The target, a BolA family transcriptional regulator from Gammaproteobacteria, had the sequence: MALMSTERIAMIRERLNRAFAPDALEIIDESAKHAGHASAGGAGHFVVEIVSAAFADKNSIQRHRMIFAALDDIMHSEIHALSIKASTPGETGT

The starting design, a 66-residue minibinder, had the sequence: QESEEEKELMKELEELYEFMREMKEKPGFSEEAMKELFEFFYNELKESGSEKLIKILEKLEKEFFQ

The site included a target helix bearing Ser60, Ile61, Gln62, His64, Arg65 and Phe68, preceded by Asn59 and followed by Asp72, Met75 and His76. Alongside lay His80 in a loop, and His45 and Ala81 to Ile84 in strands. All structures, and whether each edit helped or hurt binding, were computed predictions that no experiment checked. Each variant was built on and compared with the baseline, the best design up to that point.

## Variant 1: E12Q+E44H

E12Q+E44H left the design about as likely to bind, by the model. The edits replaced acidic residues in the binder's first and second helices with largely neutral polar ones. Neither the starting design nor the variant could be placed reliably on the target, so there were no contacts to compare, and the baseline stood.

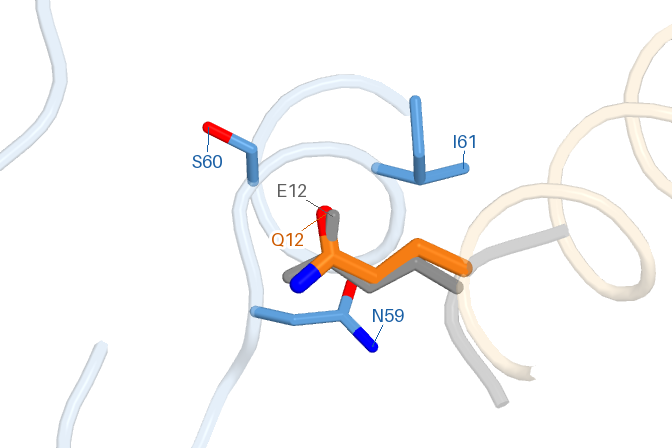
E12Q is shown near target Asn59, Ser60 and Ile61, with the old side chain gray, the new one orange and the target's residues blue. In every panel, a dashed line is a polar contact in that particular model; the description keeps to bonds found in a majority of the models.

## Variant 2: E18A+E22N+F29Q+S30K

E18A+E22N+F29Q+S30K was expected to hurt and was set aside. It removed two negative charges from the binder's first helix, while the following loop lost an aromatic ring and gained a positive charge. With no dependable complex before or after, the cause remained unclear.

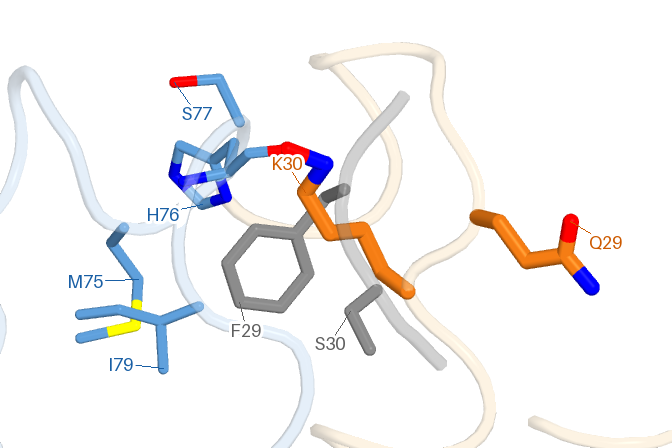
F29Q+S30K is shown near target Met75, His76, Ser77 and Ile79, with the old binder superimposed on the new pose.

## Variant 3: E12D+E15W+E22M+P27A

The model found little difference with E12D+E15W+E22M+P27A. The binder's first helix received a shorter acid and two hydrophobic side chains, and the loop lost its proline. The added nonpolar surface did not produce a well-defined complex, and the starting design remained the baseline.

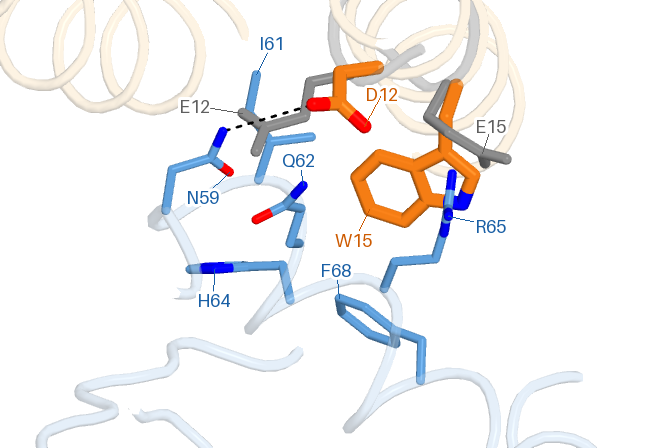
E12D+E15W is shown near target Asn59, Ile61, Gln62 and Arg65, with the old binder superimposed on the new pose.

## Variant 4: E36N+E61K

With E36N+E61K, the design was more likely to bind, by the model, and it became the baseline. The binder now took up a defined position. Its Asn36, in the second helix, lay in light contact with target Ala81 and Leu82, whereas its Lys61, in the third helix, made no consistent contact.

A neutral amide can both donate and accept hydrogen bonds, so it may have suited the target strand better than a carboxylate. The charge reversal at binder position 61 could also have acted indirectly, and neither edit was tested alone.

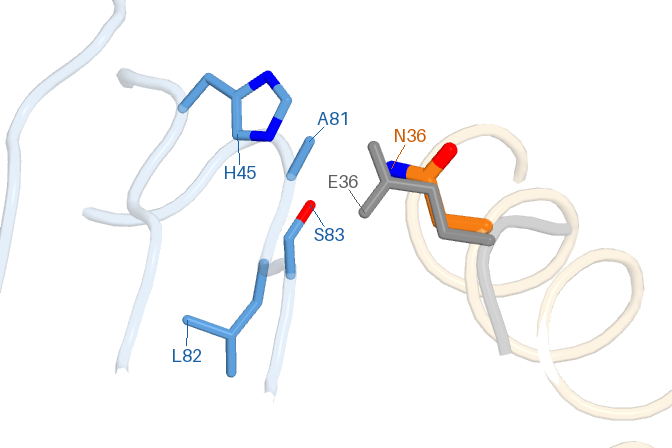
E36N is shown beside target His45, Ala81, Leu82 and Ser83.

## Variant 5: E15F+E18L+E22K+E32I

E15F+E18L+E22K+E32I was expected to hurt greatly and was discarded. In the baseline's first helix, Glu15 hydrogen-bonded to target Asn59 and rested against target Ile61, Glu18 grazed target Arg65, and Glu22 formed a salt bridge with that arginine. Binder Glu32, in the second helix, lay against target His80.

The variant could no longer be positioned reliably. Lysine would have faced the arginine with a like charge, and phenylalanine could not have kept the hydrogen bond. Both were plausible causes, although the four edits could not be separated.

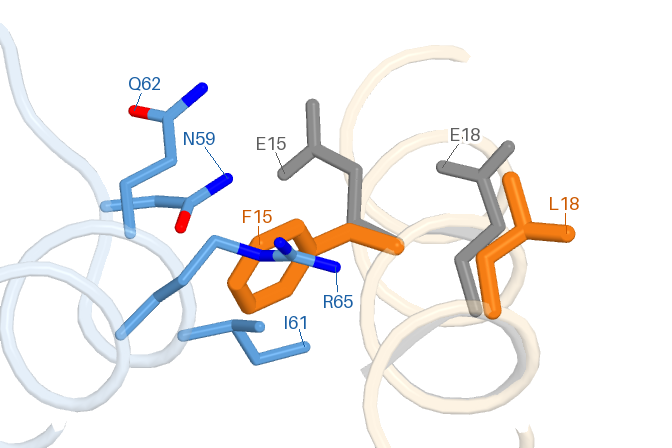
E15F+E18L is shown near target Asn59, Ile61, Gln62 and Arg65, with the variant superimposed on the earlier pose.

## Variant 6: L37A

The single edit L37A made binding less likely, by the model. Leu37, in the binder's second helix, had rested against target His64, and with alanine the complex became uncertain. A methyl group was probably too small to fill the same space, whether against the histidine or within the binder. Leucine was retained.

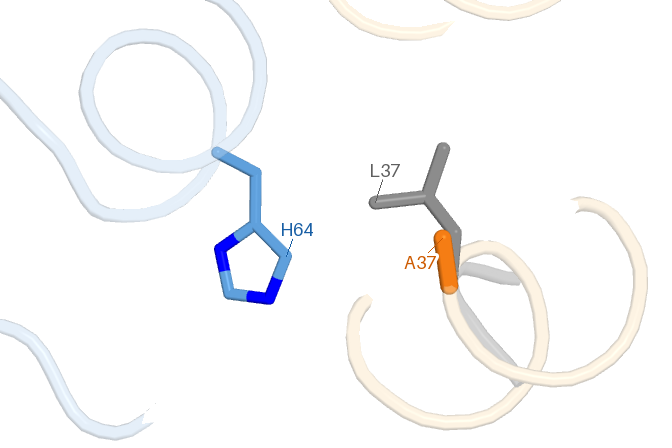
L37A is shown beside target His64.

## Variant 7: E15P

E15P was expected neither to help nor to hurt, and was not adopted. Proline gave up the hydrogen bond from binder Glu15 to target Asn59 and only brushed target Ile61 and Arg65. Binder Glu12 also lost its contact with target Ile61. The tolerance was notable because proline usually disturbs a helix, and it suggested that these contacts contributed little in this baseline.

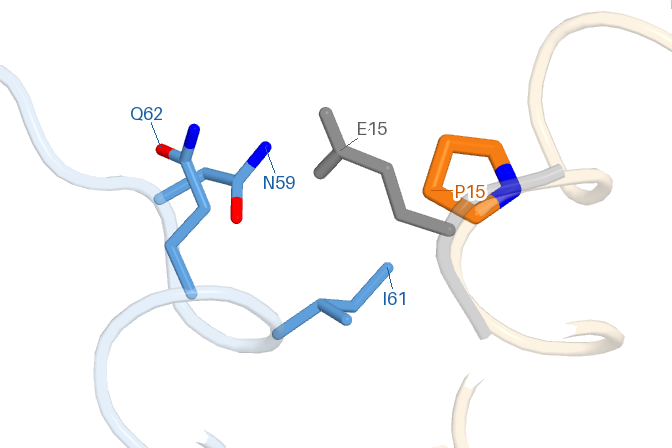
E15P is shown near target Asn59, Ile61 and Gln62.

## Variant 8: F19L+G28Y

By the model, F19L+G28Y was less likely to bind, so the baseline stood. Phe19, in the binder's first helix, had nestled against target His64, Arg65 and Phe68, while binder Gly28, in the loop, lay just within reach of target His76. The variant had no dependable placement. Leucine offered less surface than the ring, and tyrosine may have crowded or stiffened the loop, but neither could be singled out.

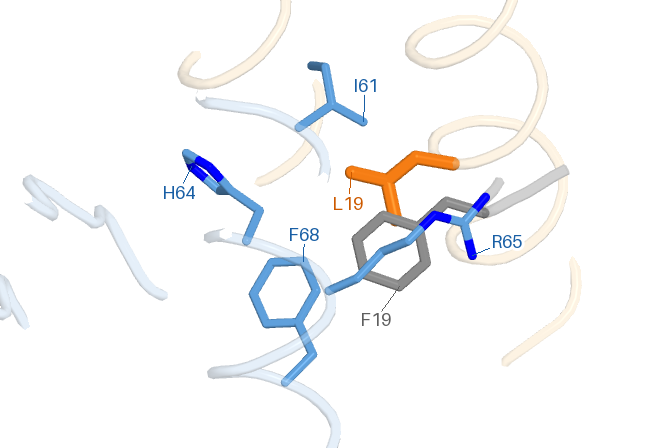
F19L is shown among target Ile61, His64, Arg65 and Phe68.

## Variant 9: K26Y+A33N

K26Y+A33N left the modelled likelihood of binding about unchanged and was not carried forward. In the binder's loop, Lys26 had formed a salt bridge with target Asp72, whereas Tyr26 found no lasting partner. In the second helix, Ala33 had only skimmed target His80, whereas Asn33 met target Phe68 and Ala81 and hydrogen-bonded to the backbone of target Leu82.

Elsewhere, binder Glu12 parted from target Ile61, and binder Phe41 from target Ser60 and His64. The gains and losses may have cancelled.

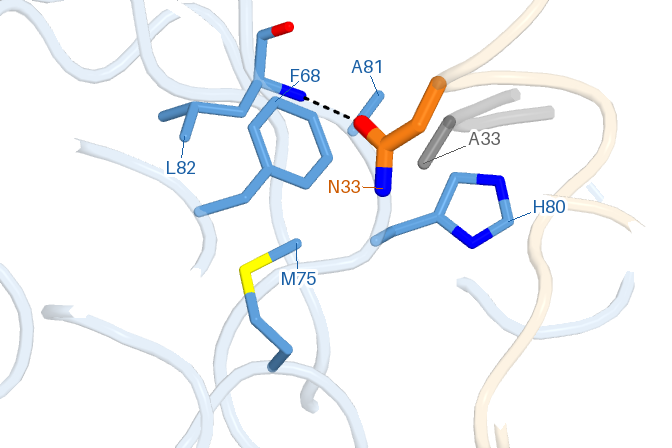
A33N is shown near target Phe68, His80, Ala81 and Leu82.

## Variant 10: K26Y

K26Y on its own was expected to help, and it entered the baseline. In place of the salt bridge, binder Tyr26 hydrogen-bonded to target Asp72 and settled against target Phe68, Met75 and His76. The neighbouring loop also engaged: the backbone of binder Gly28 hydrogen-bonded to target His80, and binder Phe29 met target Ile79 and His80.

A ring with a polar tip apparently suited this mixed surface, outweighing the lost contacts of binder Glu12 and Leu16 with target Ile61, and of binder Leu37 with target His64. The same tyrosine had not engaged alongside A33N, so its effect seemed to depend on its neighbours.

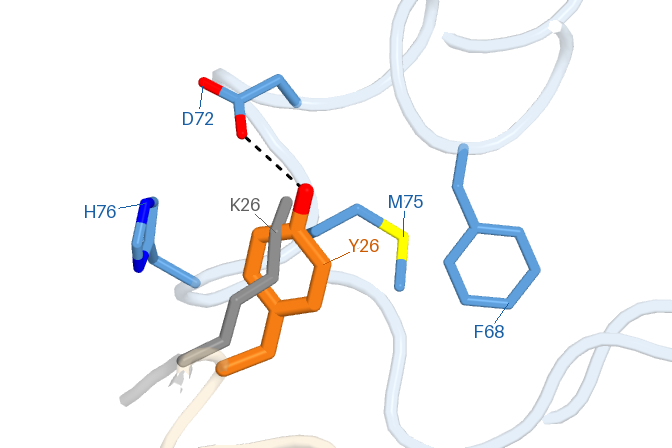
K26Y is shown near target Phe68, Asp72, Met75 and His76, with the old binder superimposed on the new pose.

## Variant 11: F19L+Y26K+A33T+E44K

F19L+Y26K+A33T+E44K was far more likely to bind, by the model, and all four edits were carried forward. Binder Leu19 kept the phenylalanine's contacts with target Ile61, Arg65 and Phe68, but not His64. The return to Lys26 exchanged the tyrosine's contacts for the salt bridge with target Asp72. Where binder Ala33 had touched target Ala81, Thr33 met target Phe68 and hydrogen-bonded to the backbone of target Leu82. Binder Lys44 hydrogen-bonded to target Ser60, which the glutamate had scarcely reached.

Binder Glu12 also gained a hydrogen bond to target Ser60, and binder Glu15 and Leu16 closed on target Ile61. Binder Glu15 stopped packing against target Gln62, and the loop lost its Gly28 hydrogen bond and its contact with target Ile79.

Threonine's methyl and hydroxyl groups plausibly suited a position between a ring and a strand, but no single edit could be credited. F19L had now appeared in both an unfavorable and a favorable combination, leaving its own effect unresolved.

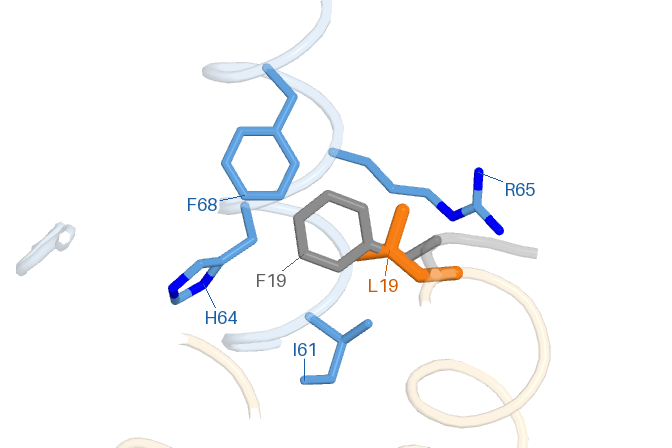
F19L is shown with target Ile61, His64, Arg65 and Phe68.

## Variant 12: L37I

L37I was expected to hurt, and leucine stayed. Binder Ile37 kept the contact with target His64 and added one with target Phe68, while the backbone of binder Gly28 gained a hydrogen bond to target His76. The contacts therefore did not explain the result. Isoleucine branches nearer the backbone and may have fitted the helix less well; together with L37A, this suggested that both size and shape mattered.

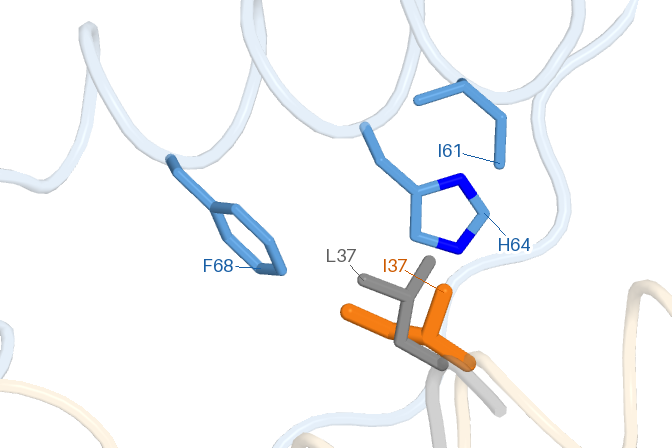
L37I is shown near target Ile61, His64 and Phe68.

## Variant 13: E12R+E22T+N36F+F40W

The model made E12R+E22T+N36F+F40W much less likely to bind, and it was rejected. Binder Glu12 had touched target Asn59 and hydrogen-bonded to target Ser60, and binder Glu22 had paired with target Arg65. In the second helix, Asn36 had hydrogen-bonded to the target's Leu82 backbone and Ser83, and Phe40 had covered target Ser60 and His64.

No reliable complex remained. Removing several polar interactions while adding bulk probably disrupted the fit, though each edit's share was unknown.

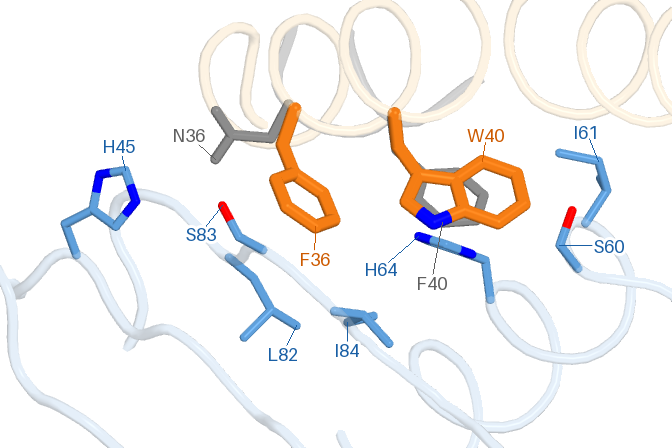
N36F+F40W is shown near target Ser60, His64, Leu82 and Ser83, with the variant superimposed on the earlier pose.

## Variant 14: E22D

E22D was predicted to be roughly neutral, and glutamate was kept. Binder Asp22 preserved the salt bridge with target Arg65, suggesting that charge mattered more here than length. New contacts of binder Glu15 with target Gln62, and of binder Thr33 with target Leu82, brought no evident advantage.

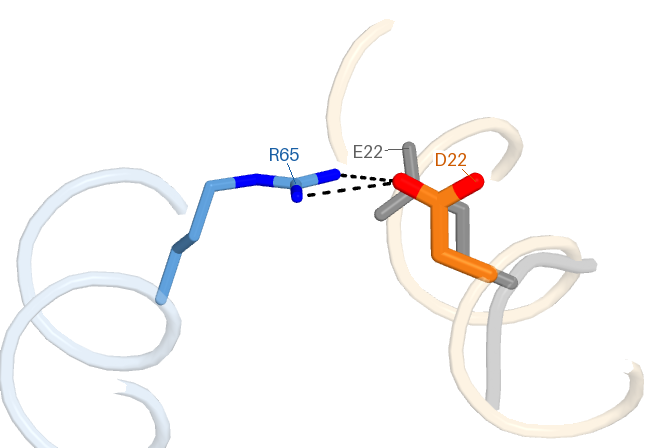
E22D is shown beside target Arg65.

## Variant 15: E12D+L37D

E12D+L37D was expected to hurt severely and was dropped. Binder Glu12 had engaged target Asn59 and Ser60, and binder Leu37 had lain against target His64, but the variant had no trustworthy position. Burying a charge in place of leucine was a likely cause, consistent with the other edits at that position. The shorter acid at binder position 12 may also have fallen short of its partners.

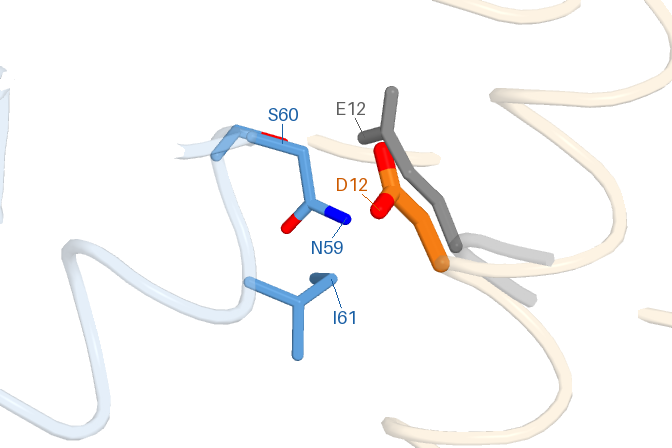
E12D is shown near target Asn59, Ser60 and Ile61, with the variant superimposed on the earlier pose.

## Variant 16: Q1S

Q1S made the design more likely to bind, by the model, and joined the baseline. Neither glutamine nor serine at the binder's N-terminus made a persistent contact with the target. Binder Glu15 gained packing against target Gln62, but this had also accompanied the neutral E22D, so the contacts offered no clear explanation.

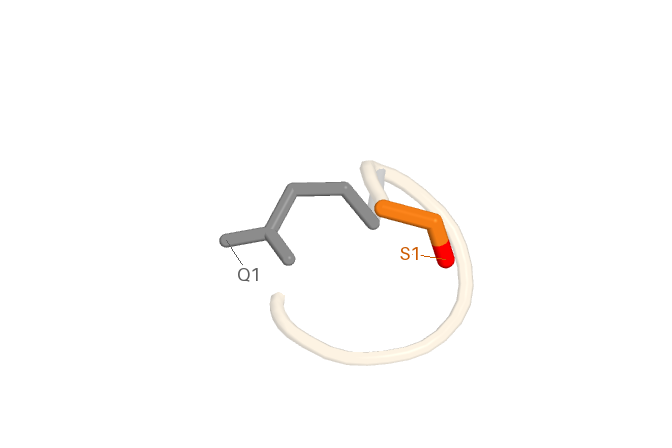
Q1S is shown with no target residue near enough to be drawn.

## Variant 17: F41M

F41M was expected to hurt and was not kept. Phe41, in the binder's second helix, had made only glancing contact with target Ser60 and Ile61, and methionine brushed Ile61 alone. Elsewhere, binder Glu12 lost its hydrogen bond to target Ser60, and binder Lys26 its salt bridge with target Asp72. The rigid ring may have helped to hold the binder's helices in position.

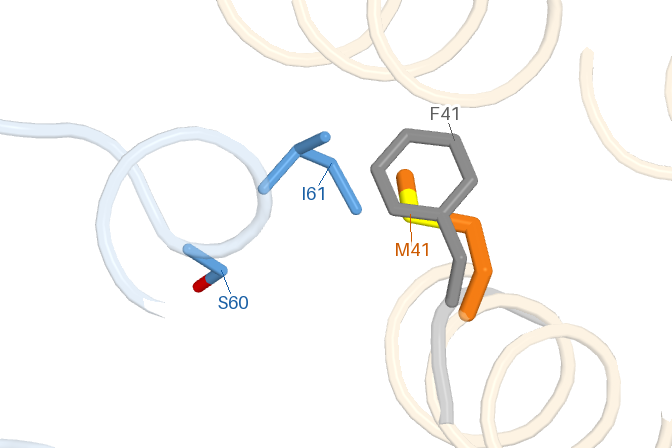
F41M is shown near target Ser60 and Ile61.

## The final design and the target's preferences

The best design was variant 16, which carried Q1S+F19L+A33T+E36N+E44K+E61K relative to the start. It was far more likely to bind than the starting design, by the model, and its interface was predicted with confidence.

Its sequence was: SESEEEKELMKELEELYELMREMKEKPGFSEETMKNLFEFFYNKLKESGSEKLIKILEKLKKEFFQ

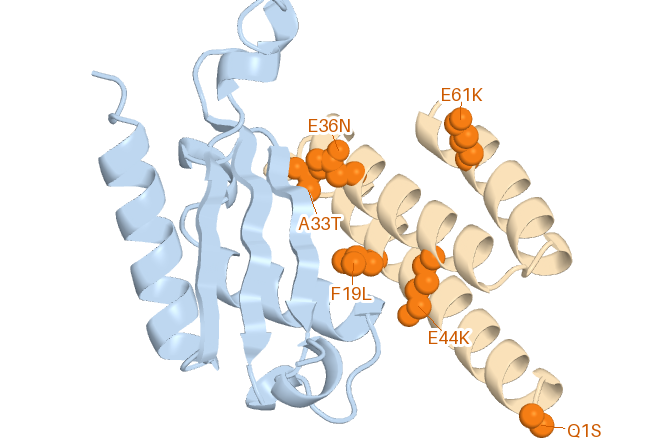
The whole final complex is shown with the target pale blue, the binder pale orange and the side chains that differ from the start as orange spheres.

The predictions favored a hydrophobic centre bordered by polar partners. Binder Leu16, Leu19, Met23 and Phe29 together covered target Ile61, Phe68 and Met75, while binder Leu37 and Phe40 lay against target His64. Small polar side chains at binder positions 30, 33 and 36 hydrogen-bonded to the target backbone at His80 and Leu82. An acid of either length at binder position 22 matched target Arg65, and Lys26 matched target Asp72, although tyrosine had served better in one earlier setting. At the other end, binder Glu12 and Lys44 hydrogen-bonded to target Ser60, and Glu15 to target Asn59 and Gln62.

The predictions argued against making binder Leu37 smaller or β-branched, and against exchanging Phe41 for methionine despite its slight contact. They also disfavored combinations that placed a charge at binder position 37, removed the acid facing target Arg65, or put bulky rings in place of hydrogen-bonding residues such as binder Asn36.